Interviewer: The target is a bacterial FCP1 homology domain-containing protein: MNIFFDVDDTLITWDVKLRPDVVDVFKKLREDGHTIYLWSGYGPRWEVVRRFDLHEHIVDCFWKPLYDHHERLPELKVPFVPDFVIDDHVEIVNAFGGIHIVPASDNFQDDKEMWRVYEAIVAHAANLDASTAASDG

The starting nanobody, numbered sequentially along its chain, is: QVQLQESGGGLVQPGGSLRLSCAASGSTFGIIKTGWYRQAPGKQRELVAAIDIFGRTKYADSVKGRFTISRDNAKNTVYLQMNSLKPEDTAVYYCTALARGASDPYWGQGTQVTVSS

In silico complex, binder last:
Amino acid sequence: MNIFFDVDDTLITWDVKLRPDVVDVFKKLREDGHTIYLWSGYGPRWEVVRRFDLHEHIVDCFWKPLYDHHERLPELKVPFVPDFVIDDHVEIVNAFGGIHIVPASDNFQDDKEMWRVYEAIVAHAANLDASTAASDG
Amino acid sequence: QVQLQESGGGLVQPGGSLRLSCAASGSTFGIIKTGWYRQAPGKQRELVAAIDIFGRTKYADSVKGRFTISRDNAKNTVYLQMNSLKPEDTAVYYCTALARGASDPYWGQGTQVTVSS
């Protein structure tokens, strides 16, 4: 799947600290055969990719459409509809399908959200495979 | 470079109000988020409130309904209206701003808020 992560409050805190388990989850998603993209209403966040050395995991960074979501993808140069999005804003998740993430906070000890997101992606991929097999059959 | 200057701190009785100001100067065109952190003695710094270039706001649970963040773009100034102040709101309040493309936020010098009878 082409998986899109929001950046601010999804992967990083306000003061630019990387959320727990981001790198480990990105690695597992790649091992499972997924492709990972970032997008943000603030524009392509390549500085975050460089800051945290995420180049081996992240295929591309885009502007995120904050309104007219699907219609604006071509003007924002997003080449396809995301298969699954992770965002702390429910309206983005509702528009594209995916899972809402609790906004990143300074309490890293109890923050297991990245692994919860990973499990949701695994479950979604399993349902998609089952649905595809049934419709083809 | 961005310089942030806080003002409006002081001593206030419980139940009182203060309005903090954060004036930004320098290369301010790239600022995408501005916010307030606070640090009480012996505690870690915590996010209090934030506002982005779209006007979206975020508040710590401990201040929701009592504090309001707002922005005056003409003055490059962000405000924190603090109502119904409690002794536990006593802290140094820091203005912070994140610029597009920057690896780290900018920080002001801080302003003291003391809530005491």

Designer: All the structures and binding outcomes here come from computation, and none has been measured.

Interviewer: Trial 1 is D52K, in the binder's CDR2. What happens?

Designer: It is predicted to destabilize the complex severely. In the parent, the best design so far, Asp52 hydrogen-bonds to the target's Tyr42 and rests against it. With lysine, the binder has no reliable predicted position. A short carboxylate accepts hydrogen bonds well, and a long, positive side chain probably cannot fill that role. Asp52 stays.

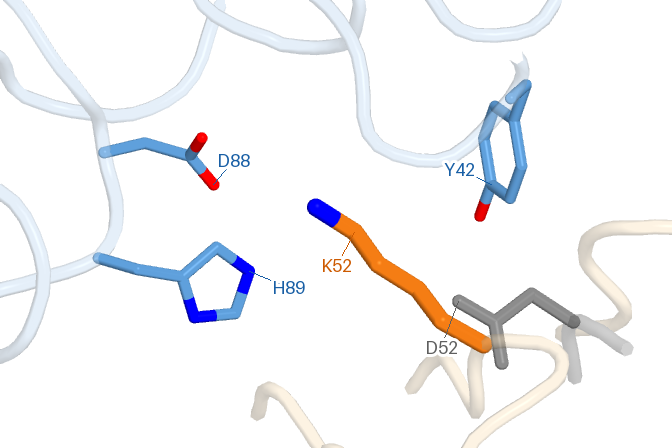
D52K beside the target's Tyr42, Asp88 and His89, with the old side chain gray, the new one orange and target residues blue. In every panel, a dashed line is a polar contact in that particular model; the text counts only contacts that most of the models share.

Interviewer: What about trial 2, with I32V in CDR1 and L98I/P105T in CDR3?

Designer: That comes out far behind in the prediction. The parent's Ile32, Leu98 and Pro105 lie against the target's Tyr42, Val16 and Asp15, respectively. The changes shorten the first, move the branch point of the second and make the third polar. Any could disturb the fit, but the variant's placement is too uncertain to say which. None is kept.

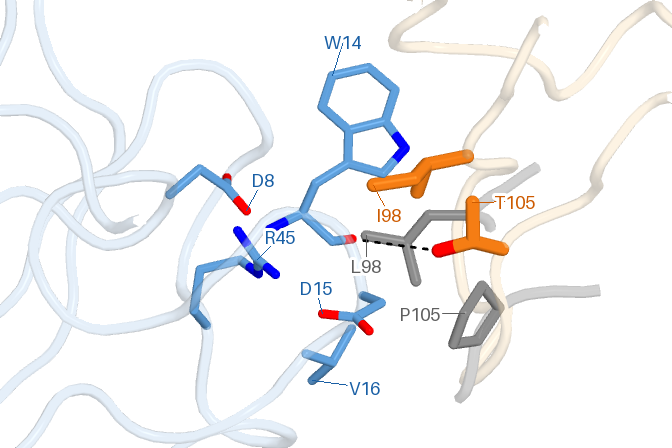
P105T and L98I, with the target's Asp8, Trp14, Asp15, Val16 and Arg45.

Interviewer: Trial 3 makes a single change, P105H. How does it fare?

Designer: It falls behind in the prediction, so the parent stands. Pro105 sits against the target's Asp15, while the histidine variant settles into no dependable arrangement. A flat, polar ring may suit this spot less well than a nonpolar side chain, though there are no new contacts to confirm that.

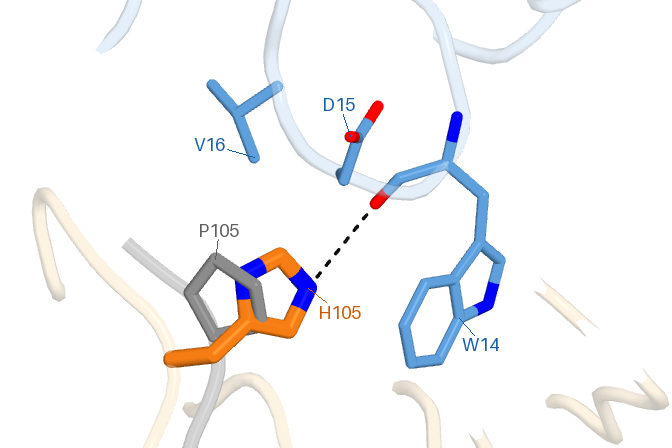
P105H near the target's Trp14, Asp15 and Val16.

Interviewer: Trial 4 combines K58R in CDR2 with L98F/S103R in CDR3. What is the result?

Designer: The set is predicted to destabilize the complex and is dropped. In the parent, Lys58 forms a salt bridge with the target's Asp9, Leu98 touches its Val16, and the backbone of Ser103 hydrogen-bonds to its Arg51. All the replacements are bulkier, and Arg103 could bring positive charge close to Arg51. Crowding or repulsion is plausible, but the variant cannot be placed with confidence.

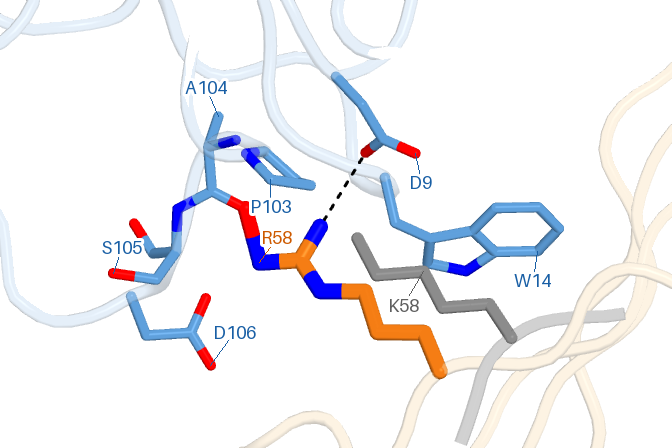
K58R, with target residues including Asp9, Trp14 and Asp106.

Interviewer: And trial 5, I53M/F54H/S103T?

Designer: This one comes out ahead in the prediction. In CDR2, Met53 lies against the target's Tyr42 as isoleucine did. His54 keeps phenylalanine's contacts with Tyr42 and Leu66 and adds a hydrogen bond to the backbone of the target's Gly41, something a phenyl ring cannot offer. Thr103 trades serine's backbone hydrogen bond for packing against the target's Arg51. The new bond may help, but the changes share the credit, and all enter the parent.

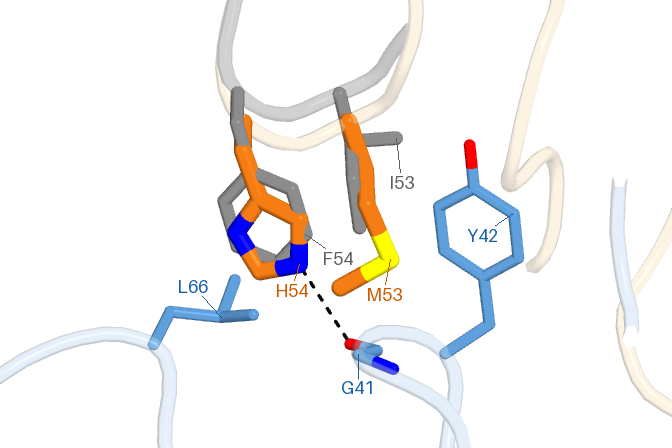
F54H and I53M, with the target's Gly41, Tyr42 and Leu66.

Interviewer: Where does K58H/T103Q take the design in trial 6?

Designer: Far behind the parent in the prediction. Lys58's salt bridge to the target's Asp9 disappears, and the shorter, mostly neutral histidine finds no lasting partner. Gln103 makes a backbone hydrogen bond to the target's Arg51 in place of threonine's packing. Elsewhere, the binder's His54 gains packing on Gly41, while its Pro105 leaves Asp15. The missing salt bridge is a reasonable suspect, though it is not tested alone. Both changes are discarded.

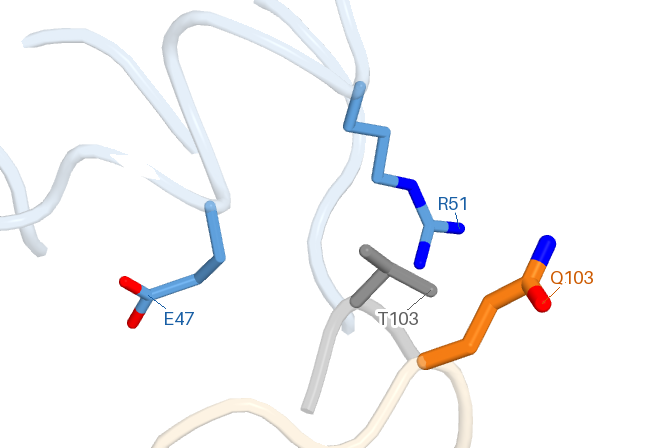
T103Q next to the target's Glu47 and Arg51.

Interviewer: Trial 7 is G101F, in CDR3. What does the prediction say?

Designer: The change is predicted to stabilize the complex. Gly101 only grazes the target's Glu47, whereas phenylalanine supplies a broad surface that rests against this helix residue. Other contacts shift too. The binder's Lys33 and Lys58 gain salt bridges to the target's Asp9 and Asp88, respectively, while its Arg56 nears the like-charged Lys64. The binder's Tyr37 leaves Asp15, and its Asp104 loses a salt bridge to Arg51. The benefit may therefore reach beyond the ring itself. Phe101 joins the parent.

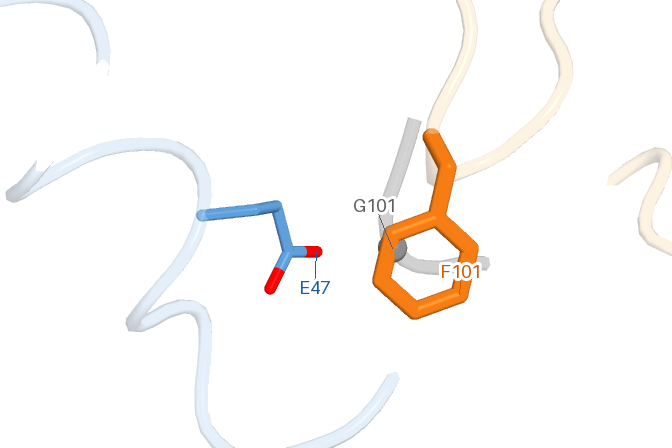
G101F beside the target's Glu47.

Interviewer: Trial 8 changes the same position with F101R. How does that compare?

Designer: It is predicted to destabilize the complex greatly. Arginine might seem a natural partner for the target's Glu47, but it makes no sustained contact, and the ring's packing is gone. The binder's Asp104 regains Arg51, yet its Lys33 loses the bridge to Asp9, its framework Arg45 loses one to Asp15, and its Arg56 comes off Leu66. An opposite charge nearby does not guarantee a salt bridge. Phe101 remains.

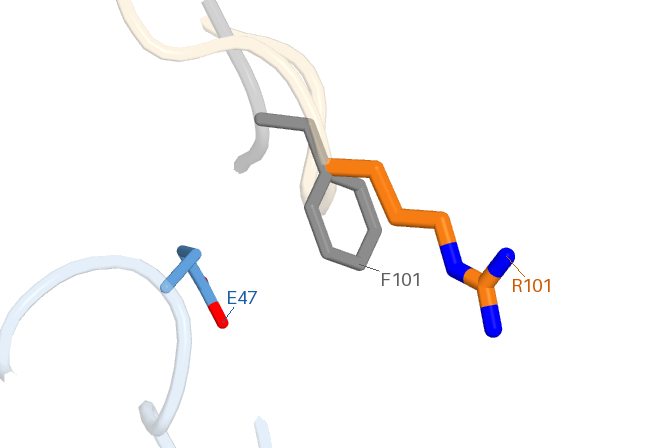
F101R beside the target's Glu47.

Interviewer: What comes of K33H/F101N in trial 9?

Designer: The pair lands far behind in the prediction, with no trustworthy binding position. The parent's Lys33, in CDR1, pairs with the target's Asp9 and lies against its Trp14, while Phe101 covers Glu47. Histidine lacks lysine's reach and dependable charge, and asparagine lacks the ring's surface. Either loss could matter, and neither change is retained.

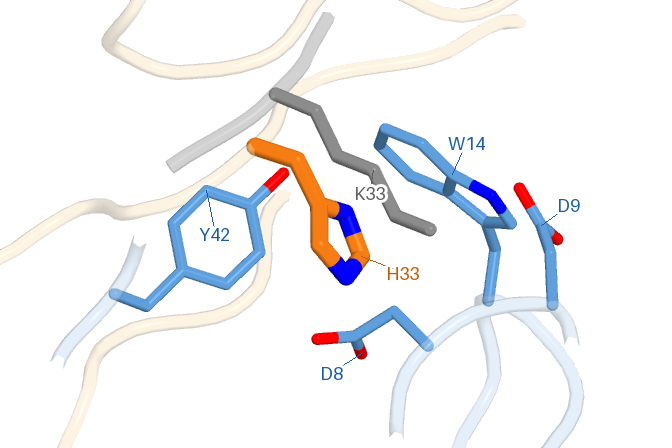
K33H among the target's Asp8, Asp9, Trp14 and Tyr42.

Interviewer: Trial 10 brings G35E/A50G/R100H, one change in each CDR. What follows?

Designer: A large predicted destabilization of the complex, so the parent is unchanged. Its Gly35 just brushes the target's Trp14, and Ala50 sits against that ring. Its Arg100 hydrogen-bonds to the target backbone at Tyr42, Pro44 and Arg45, lies along Gly43, and forms a salt bridge with Glu47, despite the nearby positive charge of Arg45. Histidine is unlikely to span all that, and the other changes add charge and remove a methyl group near Trp14. With the variant's position unresolved, I cannot separate these effects.

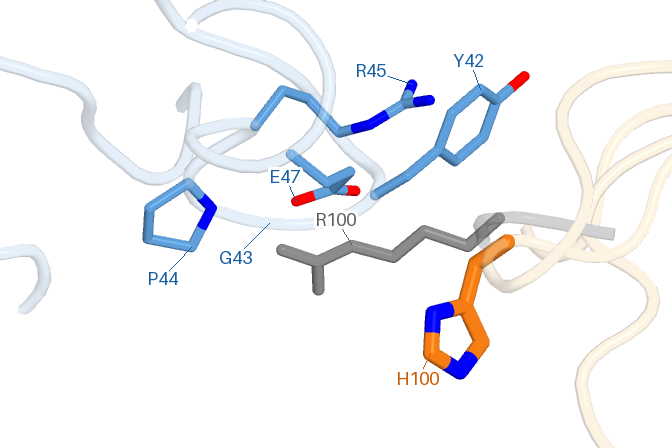
R100H, with the variant laid onto the parent's pose, beside the target's Tyr42, Gly43, Pro44, Arg45 and Glu47.

Interviewer: How about T34N, in CDR1, for trial 11?

Designer: It comes out behind in the prediction and is left out. Threonine and asparagine both make only glancing contact with the target's Trp14, so the local contacts do not explain the result. Elsewhere, the binder's Lys33 gains Tyr42 packing but loses its bridge to Asp9, its Lys58 leaves His89, and its Thr96 loses a hydrogen bond to Trp14. Threonine's branched side chain may help hold its neighbors in place.

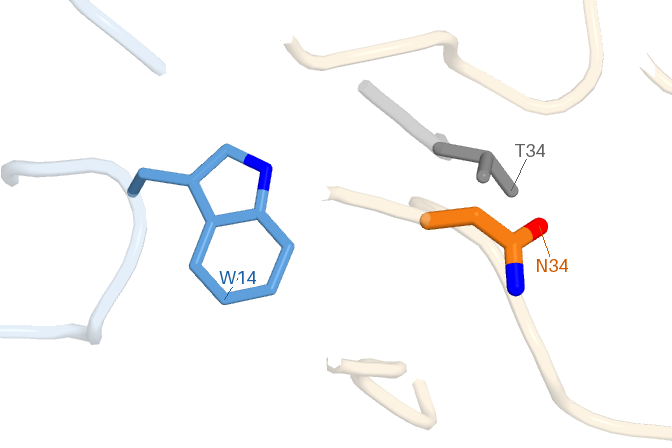
T34N near the target's Trp14.

Interviewer: Trial 12 tries T34N/G35K/R100I. What is the outcome?

Designer: Together they are predicted to destabilize the complex sharply, and none carries forward. No clear bound arrangement emerges. T34N is already unfavorable alone, Lys35 adds bulk where glycine skims the target's Trp14, and isoleucine cannot reproduce Arg100's side-chain hydrogen bonds or its bridge to the target's Glu47. Each could contribute.

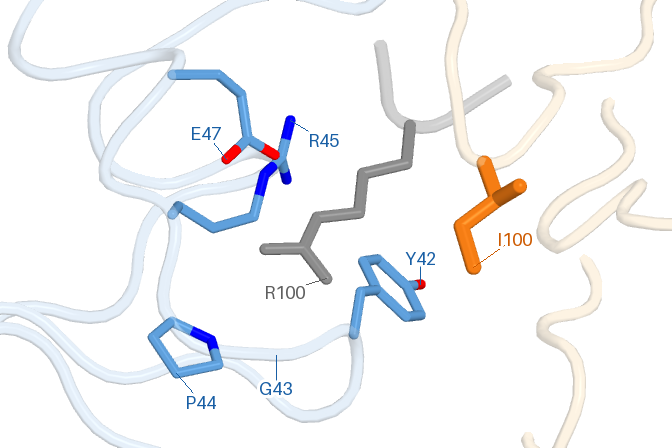
R100I, with the variant superimposed on the parent's pose, alongside the target's Tyr42, Gly43, Pro44, Arg45 and Glu47.

Interviewer: And G35L/D52Q in trial 13?

Designer: The prediction puts it far behind, again without a credible placement, so both are set aside. Leucine may crowd the space between Gly35 and the target's Trp14. Glutamine can hydrogen-bond, but it is longer than Asp52 and uncharged, so it may fit the target's Tyr42 poorly. That would agree with D52K, although neither change is isolated here.

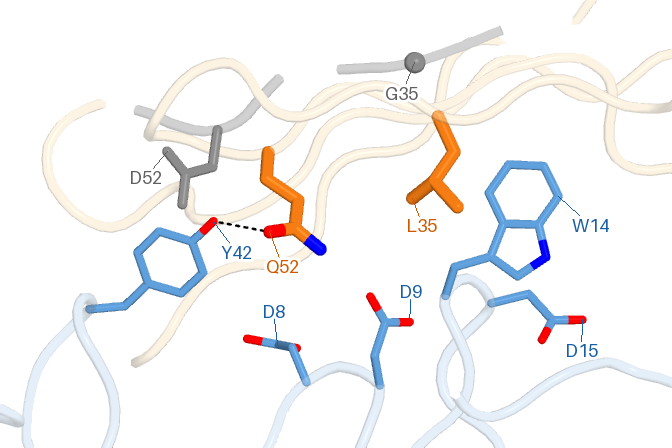
D52Q and G35L, with the target's Asp8, Asp9, Trp14, Asp15 and Tyr42.

Interviewer: Trial 14 is R100T alone. What does it do?

Designer: It is predicted to destabilize the complex substantially. Arginine's backbone-directed hydrogen bonds and its salt bridge give way to faint contact with the target's Tyr42 and Glu47. The binder's Lys33 and Arg45 also lose their bridges to Asp9 and Asp15. There are offsets: Lys33 gains Tyr42 packing, Asp104 pairs with the target's Arg51, and Arg56 moves away from its Lys64. They apparently cannot make up for arginine's reach and charge, so Arg100 stays.

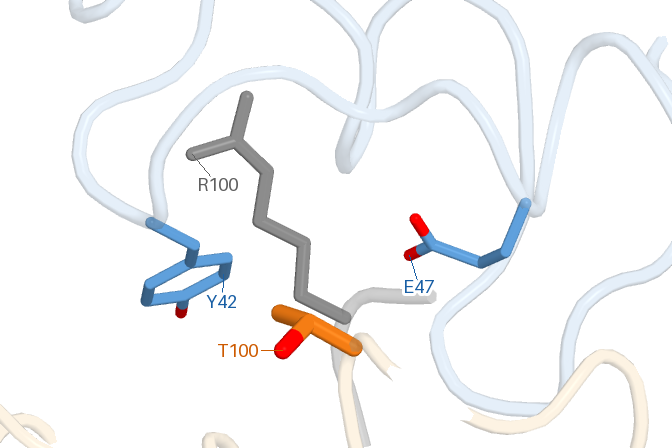
R100T, with the parent laid onto the variant's pose, near the target's Tyr42 and Glu47.

Interviewer: What about R100Q in trial 15?

Designer: Glutamine also finishes far behind in the prediction and is not adopted. It keeps the hydrogen bond to the backbone of the target's Tyr42 but none of arginine's other contacts. The binder's Lys33 and Arg45 again lose their bridges, and its Lys58 leaves His89, although Lys33 picks up Tyr42 and Arg56 pairs with the target's Glu91. This suggests that a neutral hydrogen-bond donor is not enough here.

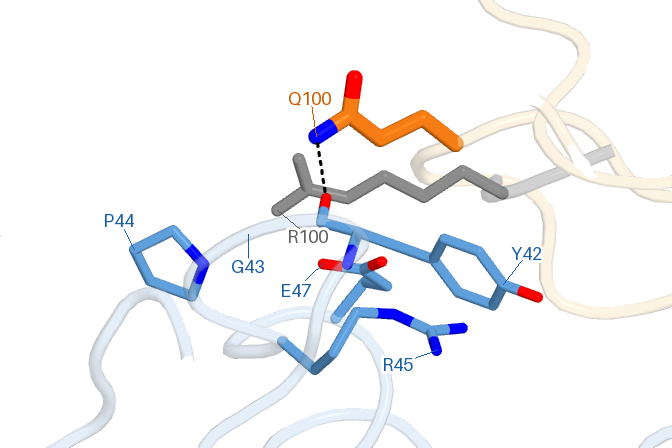
R100Q along the target's Tyr42, Gly43, Pro44, Arg45 and Glu47.

Interviewer: Trial 16 makes A102E, in CDR3. How does it turn out?

Designer: It is predicted to stabilize the complex and enters the parent. The residue's own contacts do not explain why: alanine skims the target's Val16 and Arg51, and glutamate merely skims its Arg45 and Glu47. Elsewhere, the binder's Lys33 loses Asp9 but hydrogen-bonds to the backbone of Trp14, its Tyr37 returns to Asp15, and its Thr103 reaches Val16. The binder's Lys58 gives up Asp88 and His89. The gain may come from the loop settling differently.

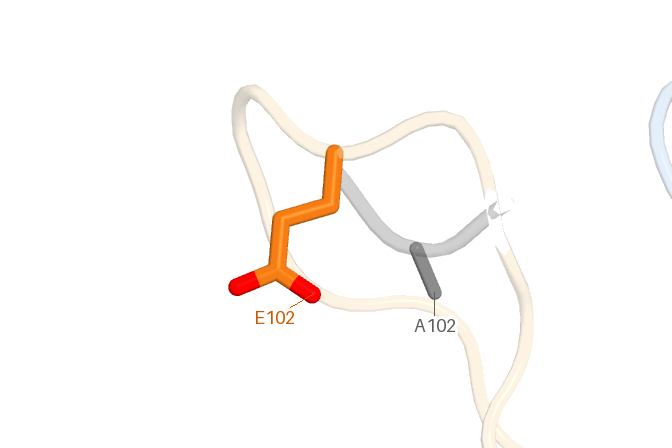
A102E, with no target residue near enough to be drawn.

Interviewer: And T96S/P105L, both in CDR3, for trial 17?

Designer: The pair comes out ahead in the prediction and is kept. Ser96 stays against the target's Trp14 as threonine did. Leu105 preserves proline's contact with the target's Asp15 and extends to Trp14, while the binder's Tyr37 slips off Asp15. Leucine's flexible, nonpolar side chain suits an aromatic surface, and the smaller serine may make room for it, but their contributions cannot be separated.

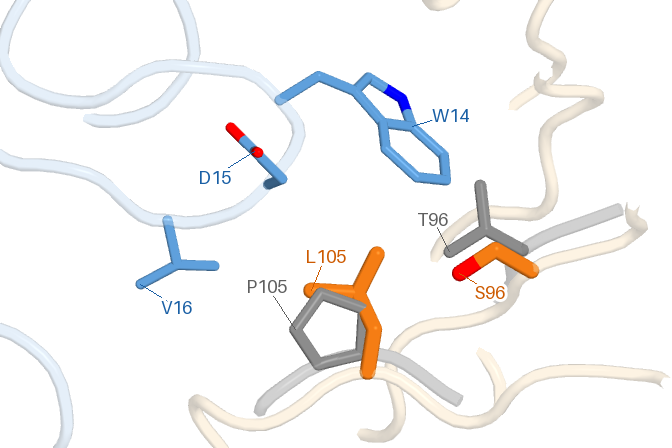
P105L and T96S, with the target's Trp14, Asp15 and Val16.

Interviewer: Which design is best overall?

Designer: The one from trial 17, carrying I53M/F54H/T96S/G101F/A102E/S103T/P105L. It comes out far ahead of the start in the prediction, with a confidently modelled interface. Its sequence is: QVQLQESGGGLVQPGGSLRLSCAASGSTFGIIKTGWYRQAPGKQRELVAAIDMHGRTKYADSVKGRFTISRDNAKNTVYLQMNSLKPEDTAVYYCSALARFETDLYWGQGTQVTVSS

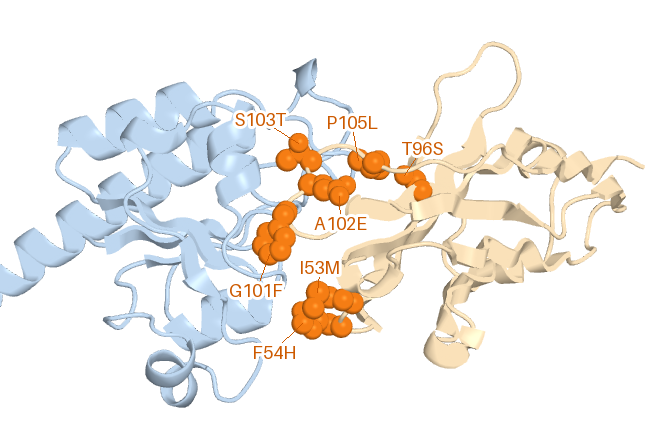
The whole final complex, with the target pale blue, the binder pale orange and side chains that differ from the start as orange spheres.

Interviewer: What does this target want from a binder?

Designer: The predictions favor close packing around the target's Trp14 and Tyr42. Trp14 is surrounded by the binder's Lys33, Ala50, Ser96 and Leu105, plus framework Tyr37 and Leu47. Tyr42 takes nonpolar contacts from Ile32 and Met53, a hydrogen bond from the short, acidic Asp52, and packing from His54, whose polar ring also bonds to the target's Gly41 backbone.

Long, positive side chains suit the nearby polar residues: the binder's Lys33 and Lys58 pair with the target's Asp8 and Asp9, and its Arg56 hydrogen-bonds to His89. In CDR3, compact Thr103 fits against the target's Val16, Glu47, Val48 and Arg51. Arg100, Phe101 and Glu102 are favored too, though their roles are less settled: in the final model Arg100 rests on the target's Trp63, and the other two make no firm contact.

The predictions argue against lysine at binder position 52, asparagine at 34, shorter neutral residues at 100, arginine at 101 and histidine at 105. Larger residues at 35 and replacements for Lys33 or Lys58 also look unfavorable, though that evidence comes only from combined changes.